The target was Prp, a ribosomal-processing cysteine protease from Fusibacter, or possibly one domain of it: MIKVIFATARNHFSGIKVTGHAYSDEPGRDLVCAAVSTLSQTLLNAIEVVGKIPEEEMLCQVEKGYLKFSIDSKWQSDSLDLVFKTILIGIEGIERTYPEYVKHIIKEVHEDVENF

The starting binder was an antibody Fv, numbered sequentially along each chain: VH: EVQLQQSGPELVQPGASVKISCKTSGYNYTDLFIHWVKQSHGKSLEWIGGIDGEDNDTSYKQSFKDKATLTVDKSSSTAYMELNSLTSEDSAVYYCATYNYSYWGQGTLVTVSA VL: DILLTQSPAILSVSPGERVSFSCRASQSIVIFLHWFQQRINGSPRLLIEYAKYLKSGIPSRFSGSGSGTDFTLTINSVESEDIADYYCQQYFSEIRTFGSGTKLEIK

Co-folded model of the target and the binder:
């Protein structure tokens, strides 16, 4: 199962983590993996463009079956929240269609925006 | 198919602890996420917390962080909630539910007598 | 925590009437709202997810609408079996919250 965690801090979105893997999968799992990957990559690109965040401050960790991204509180904004919410709605749509393959969690973080 | 069977009613004294079980069947163990919900007599539903049985990640409502402990036994496909230091305010029906709330346990009545 | 305010506390209607249940959130929850029915002595039953999607097996007289902070559950033509308490729940935040409920009575 793919687990998608959206992190929030101080009432703003602060990051995303995608874990779990299914590449040895039935055709439905391959489609879900592709859809989640597309939405998460779109999120990262959109945050960089919309937030005008310098590439060196994009705190991103990508490995096979794992993606994690967070932003420092100084970059949080209503504009970035709109981007996060848009992607969250997309993830929800995949989850509604394929509930056995994807779940999402909203996780509130308090001191370290990377601790989720 | 998917069924959540909770343990029976508990009558306990103040200061005691109880451990409520929620046995699942027809549910994939790696997908097991269980919510716990409190309902006091004549009152609304109150979310206590949730546990992801895959990695034991837990979330608690702040007021329950020192009251409730959520666990999962993967081998028996059973989720547990332990309530400690019971008072009359803990008298309620307690429910378990699946991740998307499509399936609920039948409820466990906990009565804390003076 | 995100506060959900349900109104009214009690709805008293005749069979066949249209009834609406209100749920207002203290901040935007986008579309992440459940509606539950709970009959006397029963467990909660999920009616609607994502504010508007009717669960399989729920009668089509039930519908949901709204986004952001204002949400509505509607029963197009109330039947006697609809006597129950109705709760909204937000699942946008990590900490889930329920509304206080609305009791539906039949005159």
């Amino acid at each position: 199962m793919i687990k998608v965690i959206f992190a929030t801090a101080r009432n703003h979105f602060s990051g995303i983590k995608v874990t779990g893997h299914a590449y040895s999968d039935e055709p439905g799992r391959d489609l879900v993996c592709a859809a989640v990957s597309t939405l998460s990559q779109t999120l990262l690109n959109a945050i960089e463009v919309v937030g005008k965040i310098p590439e060196e401050e994009m705190l991103c960790q990508v490995e096979k079956g794992y993606l994690k991204f967070s932003i420092d509180s100084k970059w949080q904004s209503d504009s970035l929240d709109l981007v996060f919410k848009t992607i969250l709605i997309g993830i929800e749509g995949i989850e509604r269609t394929y509930p056995e393959y994807v779940k999402h969690i909203i996780k509130e973080v308090h001191e370290d925006v990377e601790n989720f | 198919e998917v069924q959540l069977q909770q343990s029976g009613p508990e009558l306990v004294q103040p200061g005691a602890s109880v451990k409520i079980s929620c046995k699942t069947s027809g549910y994939n163990y790696t997908d097991l996420f269980i919510h716990w919900v409190k309902q006091s007599h004549g009152k609304s539903l109150e979310w206590i917390g949730g546990i992801d049985g895959e990695d034991n990640d837990t979330s608690y409502k702040q007021s329950f962080k020192d009251k409730a402990t959520l666990t999962v036994d993967k081998s028996s496909s059973t989720a547990y909630m332990e309530l400690n230091s019971l008072t009359s305010e803990d008298s309620a029906v307690y429910y378990c539910a699946t991740y998307n709330y499509s399936y609920w346990g039948q409820g466990t009545l906990v009565t804390v007598s003076a | 925590d995100i506060l959900l305010t349900q109104s009214p506390a009690i709805l008293s209607v005749s069979p066949g009437e249209r009834v609406s249940f209100s749920c207002r959130a203290s901040q935007s929850i986008v579309i992440f709202l459940h509606w539950f029915q709970q009959r006397i002595n029963g467990s909660p039953r999920l009616l609607i997810e994502y504010a508007k999607y009717l669960k399989s097996g729920i009668p089509s007289r039930f519908s949901g609408s709204g986004s952001g902070t204002d949400f509505t559950l509607t029963i197009n033509s109330v039947e006697s079996e609809d006597i129950a308490d109705y709760y909204c729940q937000q699942y946008f935040s990590e900490i889930r919250t329920f509304g206080s409920g609305t009791k539906l009575e039949i005159k």

The site combined a helical face of the target, from K85 to R96, with strands bearing K3, F13 and K103 through E108. The heavy chain mainly met the strands, while the light chain covered the helix and reached across to E108. Every structure here was computed, and every effect on binding was inferred from those models rather than measured.

We began with heavy-chain E54G and S59K and light-chain S28N, at residues that grazed the target's K103, K107 and K85, respectively. Binding was predicted to be severely impaired. No reliable pose emerged. A lysine beside the target's K107 may have been repelled, though the mutations were not tested separately.

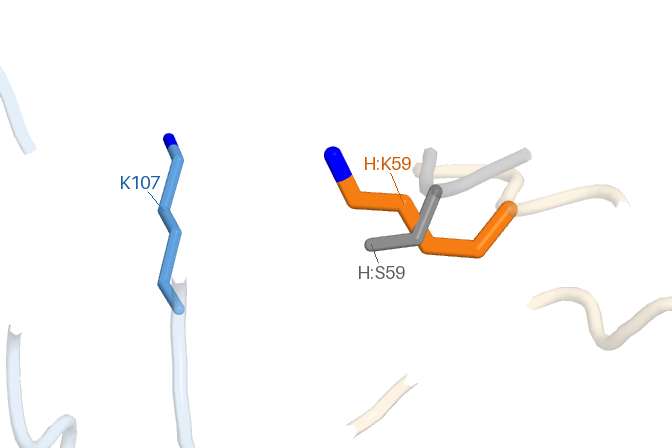
Heavy-chain S59K is shown near K107, with the old side chain gray, the new one orange and target residues blue. Only one of the repeated predictions is pictured each time, with dashes for its possible hydrogen bonds; the text follows the consensus of the predictions, so the two can differ.

Heavy-chain Y99E replaced a CDR-H3 tyrosine that lay against the target's E95 and K103 and hydrogen-bonded to E95 and the H104 backbone. This mutation alone was predicted to impair binding greatly. The complex could not be modelled with confidence, probably because glutamate gave up the ring's packing and brought negative charge toward E95.

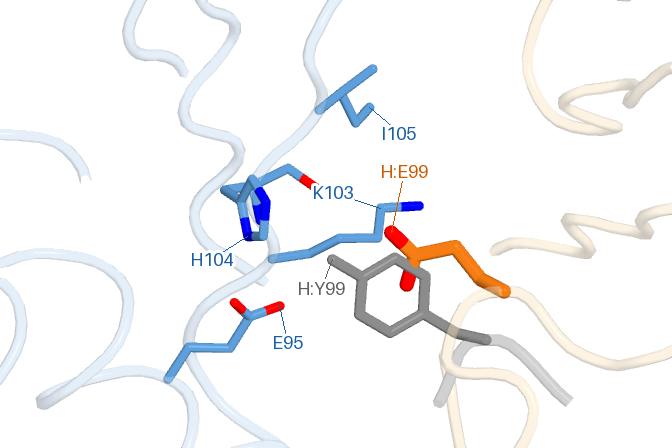
Heavy-chain Y99E is shown with the target's E95, K103, H104 and I105.

Next came heavy-chain N28T and F33Y, in CDR-H1. The asparagine had no lasting contact, and the phenylalanine only brushed the target's I105. The pair was predicted to improve binding and became the baseline. The threonine made no lasting contact either, but the tyrosine settled against I105, a plausible though unisolated source of the gain.

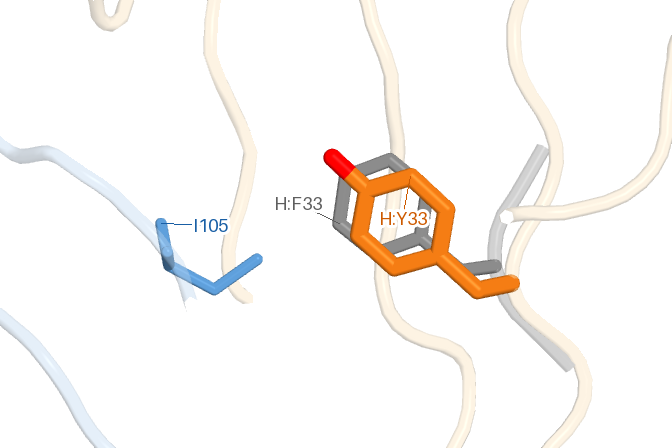
Heavy-chain F33Y is shown beside the target's I105.

Heavy-chain D57Q removed an aspartate paired with the target's K3 and K107, while light-chain Y50H replaced a ring resting on E92 and R96. The models predicted much poorer binding. Histidine kept that packing and hydrogen-bonded to E92, but glutamine found no steady partner. Heavy-chain T58 and light-chain E94 also lost their bonds to K107, so releasing that lysine may have been the cost.

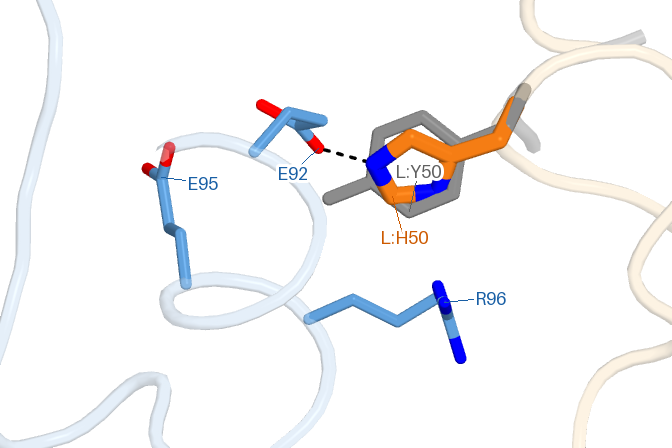
Light-chain Y50H is shown with the target's E92, E95 and R96.

Light-chain F32Y and Y50W enlarged the rings lying on the target's L88 and E92, and on E92 and R96, respectively. A large loss of binding was predicted. With no dependable pose to inspect, crowding against the helix was only a guess.

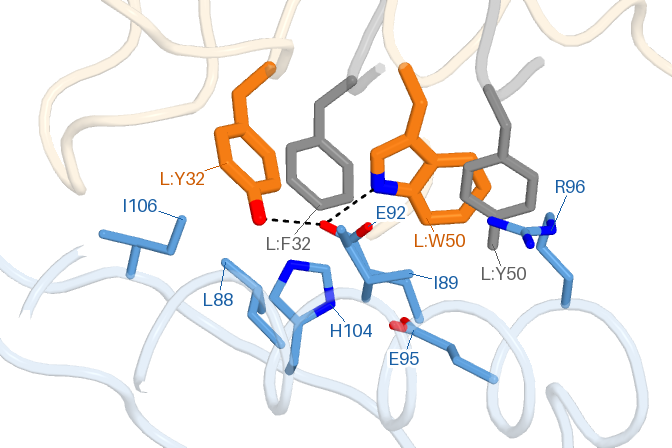
Light-chain F32Y and Y50W are shown with target residues including L88, E92 and R96.

Light-chain Y50R changed only the CDR-L2 tyrosine over the target's E92 and R96. Predicted binding improved, and this became the baseline. Arginine formed a salt bridge with E92 and a hydrogen bond to the I89 backbone, while light-chain E49 came to rest on R96. These gains apparently outweighed the new positive charge near R96.

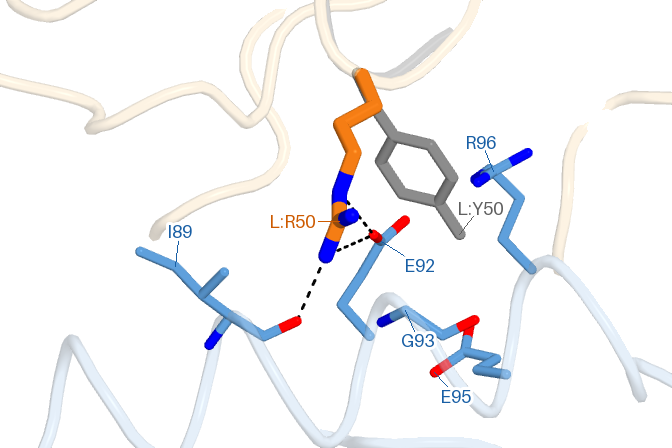
Light-chain Y50R is shown with target residues including I89, E92 and R96.

Heavy-chain Y29P altered a CDR-H1 residue with no stable target contact. It was predicted to impair binding sharply. Proline made no contact either, yet heavy-chain T58 and S59 lost hydrogen bonds to the target's K107, and light-chain Y91 left E92. Proline may have reshaped the loop and shifted the fit.

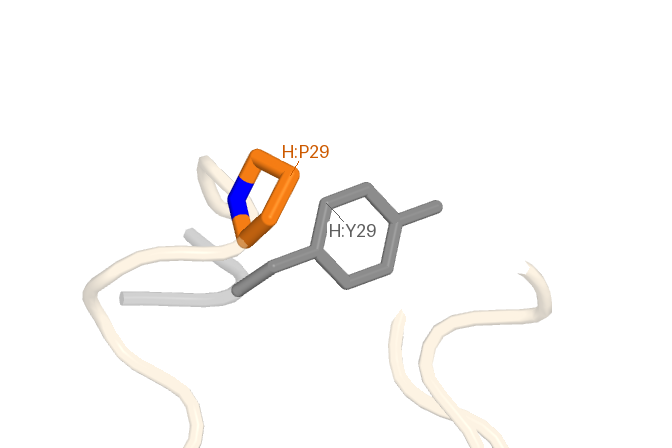
Heavy-chain Y29P is shown, with no target residue near enough to draw.

Heavy-chain Y29P was then combined with heavy-chain E54D, shortening a glutamate that by now formed a salt bridge with the target's K103. The prediction was for impaired binding. Neither new residue held a contact, the aspartate perhaps falling short of K103. The contacts did not explain why the loss was smaller than with proline alone.

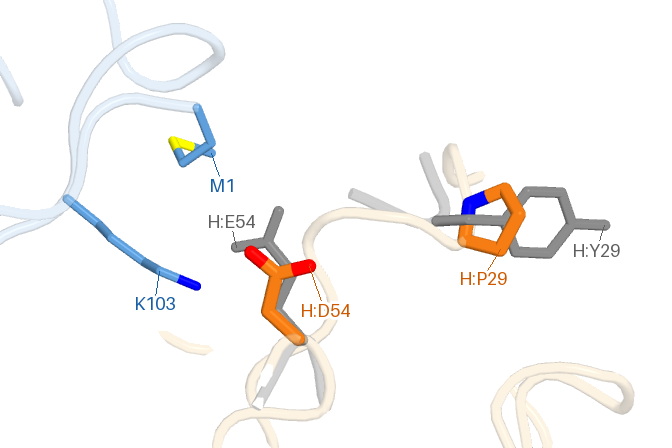
Heavy-chain E54D and Y29P are shown with the target's M1 and K103.

Heavy-chain D52Q and D55H removed CDR-H2 aspartates that both paired with the target's K3, the former also with K103. Binding was predicted to suffer badly. No convincing pose remained, suggesting that these lysines needed negatively charged partners.

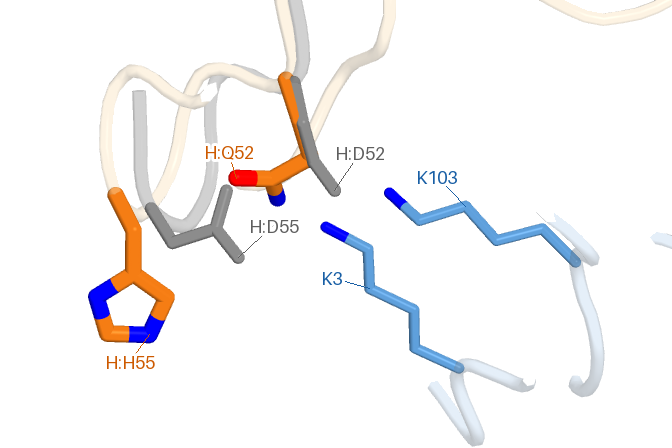
Heavy-chain D52Q and D55H, laid onto the earlier pose, are shown with the target's K3 and K103.

Another design combined heavy-chain D55A with light-chain E49D and E94R. The old residues had, respectively, paired with the target's K3, rested on R96, and gripped I106, K107 and the E108 backbone. Together the mutations were predicted to impair binding severely. The pose became uncertain, possibly because alanine could not pair with K3 and arginine would repel K107.

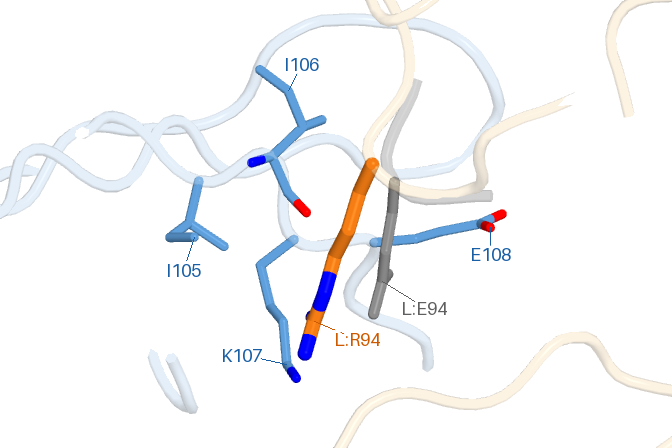
Light-chain E94R, laid onto the earlier pose, is shown with the target's I105 through E108.

Heavy-chain E54D returned alongside light-chain R50S and Y91H. The glutamate had paired with the target's K103, the arginine had bound E92 and I89, and the tyrosine had hydrogen-bonded to E92. This design was predicted to improve binding, and all its mutations entered the baseline. Serine hydrogen-bonded to E92, histidine skimmed E92 and H104, and aspartate merely grazed K103. Removing positive charge near R96 may have helped, but contacts were mostly lost and did not account well for the gain.

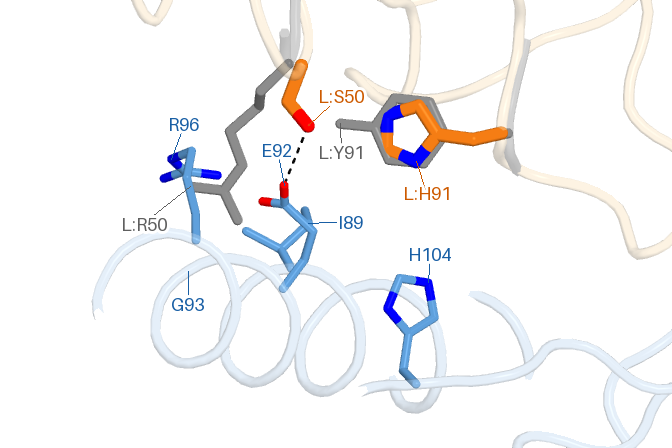
Light-chain R50S and Y91H are shown with target residues including E92, R96 and H104.

Light-chain S50P and Y53D replaced the serine bonded to the target's E92 and a tyrosine lying on R96. Predicted binding declined. Proline packed against E92 and R96, and aspartate formed a salt bridge with R96, but these apparently did not repay the lost hydrogen bond and ring contact.

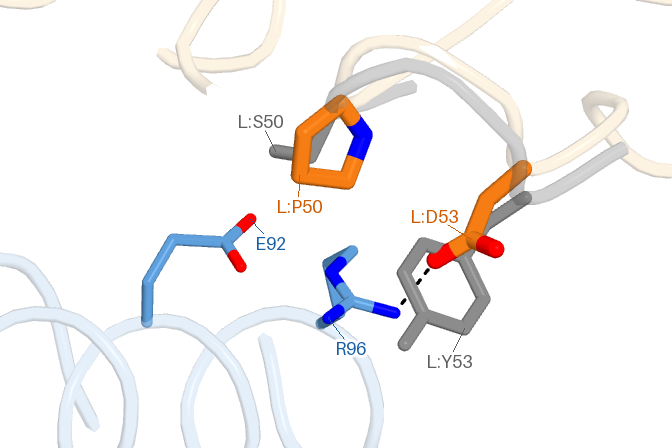
Light-chain S50P and Y53D are shown with the target's E92 and R96.

Heavy-chain D57Y and light-chain E94Y removed acids paired with the target's K107, while light-chain F32S removed a ring covering L88, I89 and E92. The predicted impairment was large. The tyrosines packed along the target's I106 to E108, but serine scarcely reached the helix. Heavy-chain D52 and D55 swung toward K107, giving up salt bridges to K103 and K3, respectively. Both disrupted charge pairing and lost helix packing could have contributed.

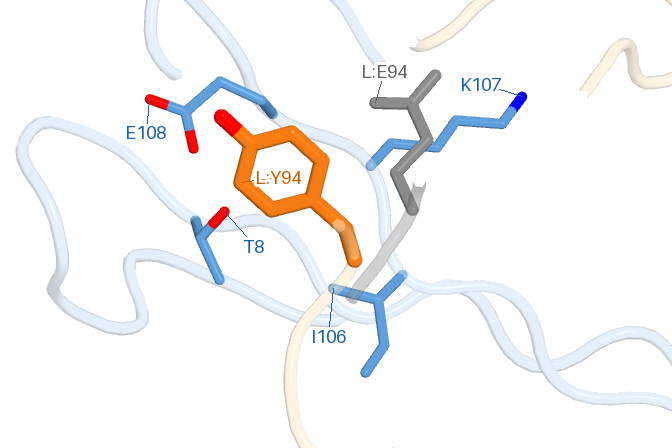
Light-chain E94Y is shown with the target's T8, I106, K107 and E108.

Light-chain I31T, F32T and E49D changed an isoleucine grazing the target's E92, that same helix-covering ring, and the framework glutamate on R96. Binding was predicted to be far weaker. Aspartate stayed on R96, but both threonines only brushed E92, and heavy-chain Y33 left I105. Uncovering the hydrophobic L88 and I89 was a likely contributor.

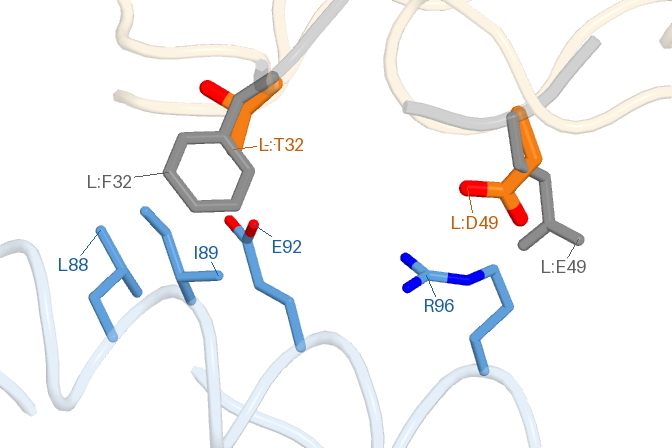
Light-chain F32T and E49D are shown with the target's L88, I89, E92 and R96.

Heavy-chain D55T with light-chain E49Y and S50D replaced the partners of the target's K3, R96 and E92, respectively. The combination was predicted to impair binding heavily. Tyrosine still lay on R96, but threonine hardly reached K3, and aspartate put negative charge beside E92. Heavy-chain Y99 lost E95, and heavy-chain Y33 lost I105. Repulsion and the missing salt bridge were both plausible causes.

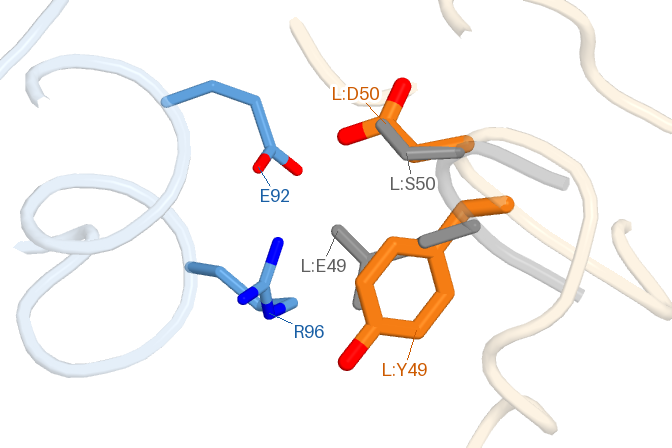
Light-chain S50D and E49Y are shown with the target's E92 and R96.

The best design overall carried heavy-chain N28T, F33Y and E54D with light-chain Y50S and Y91H. It had a confidently modelled interface and was predicted to bind far better than the start: VH: EVQLQQSGPELVQPGASVKISCKTSGYTYTDLYIHWVKQSHGKSLEWIGGIDGDDNDTSYKQSFKDKATLTVDKSSSTAYMELNSLTSEDSAVYYCATYNYSYWGQGTLVTVSA VL: DILLTQSPAILSVSPGERVSFSCRASQSIVIFLHWFQQRINGSPRLLIESAKYLKSGIPSRFSGSGSGTDFTLTINSVESEDIADYYCQQHFSEIRTFGSGTKLEIK

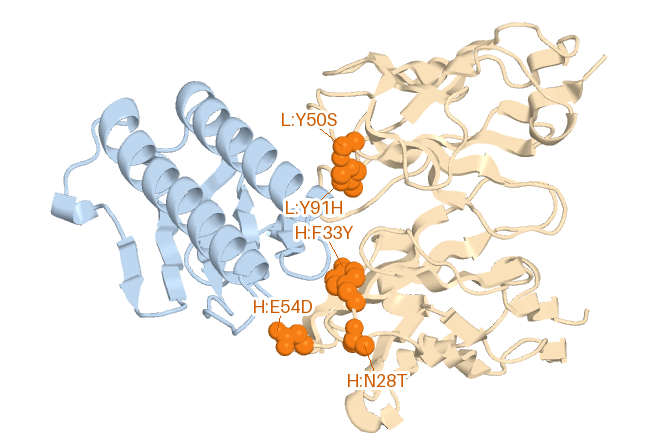
The final complex is shown with the target pale blue, the binder pale orange and the mutated side chains as orange spheres.

So what did this target want? On the strands, the predictions favored acids facing K3, K103 and K107, supplied by heavy-chain D52, D55 and D57 and light-chain E94. They also favored aromatic packing: heavy-chain Y99 on the target's E95 and K103, heavy-chain Y33 on I105, and light-chain F32 on L88 and I89. Light-chain V30, Y53 and F92 completed the cover of the helix and the target's F13. At light-chain position 50, arginine or serine, each able to donate a hydrogen bond to the target's E92, featured in improved designs.

The predictions argued against glutamate at heavy-chain position 99 and proline at heavy-chain position 29, each tested alone. More tentatively, since the mutations came in groups, they argued against removing those lysine-facing acids, shrinking light-chain F32, enlarging the rings on the helix, or placing like charges beside the target's E92 and K107.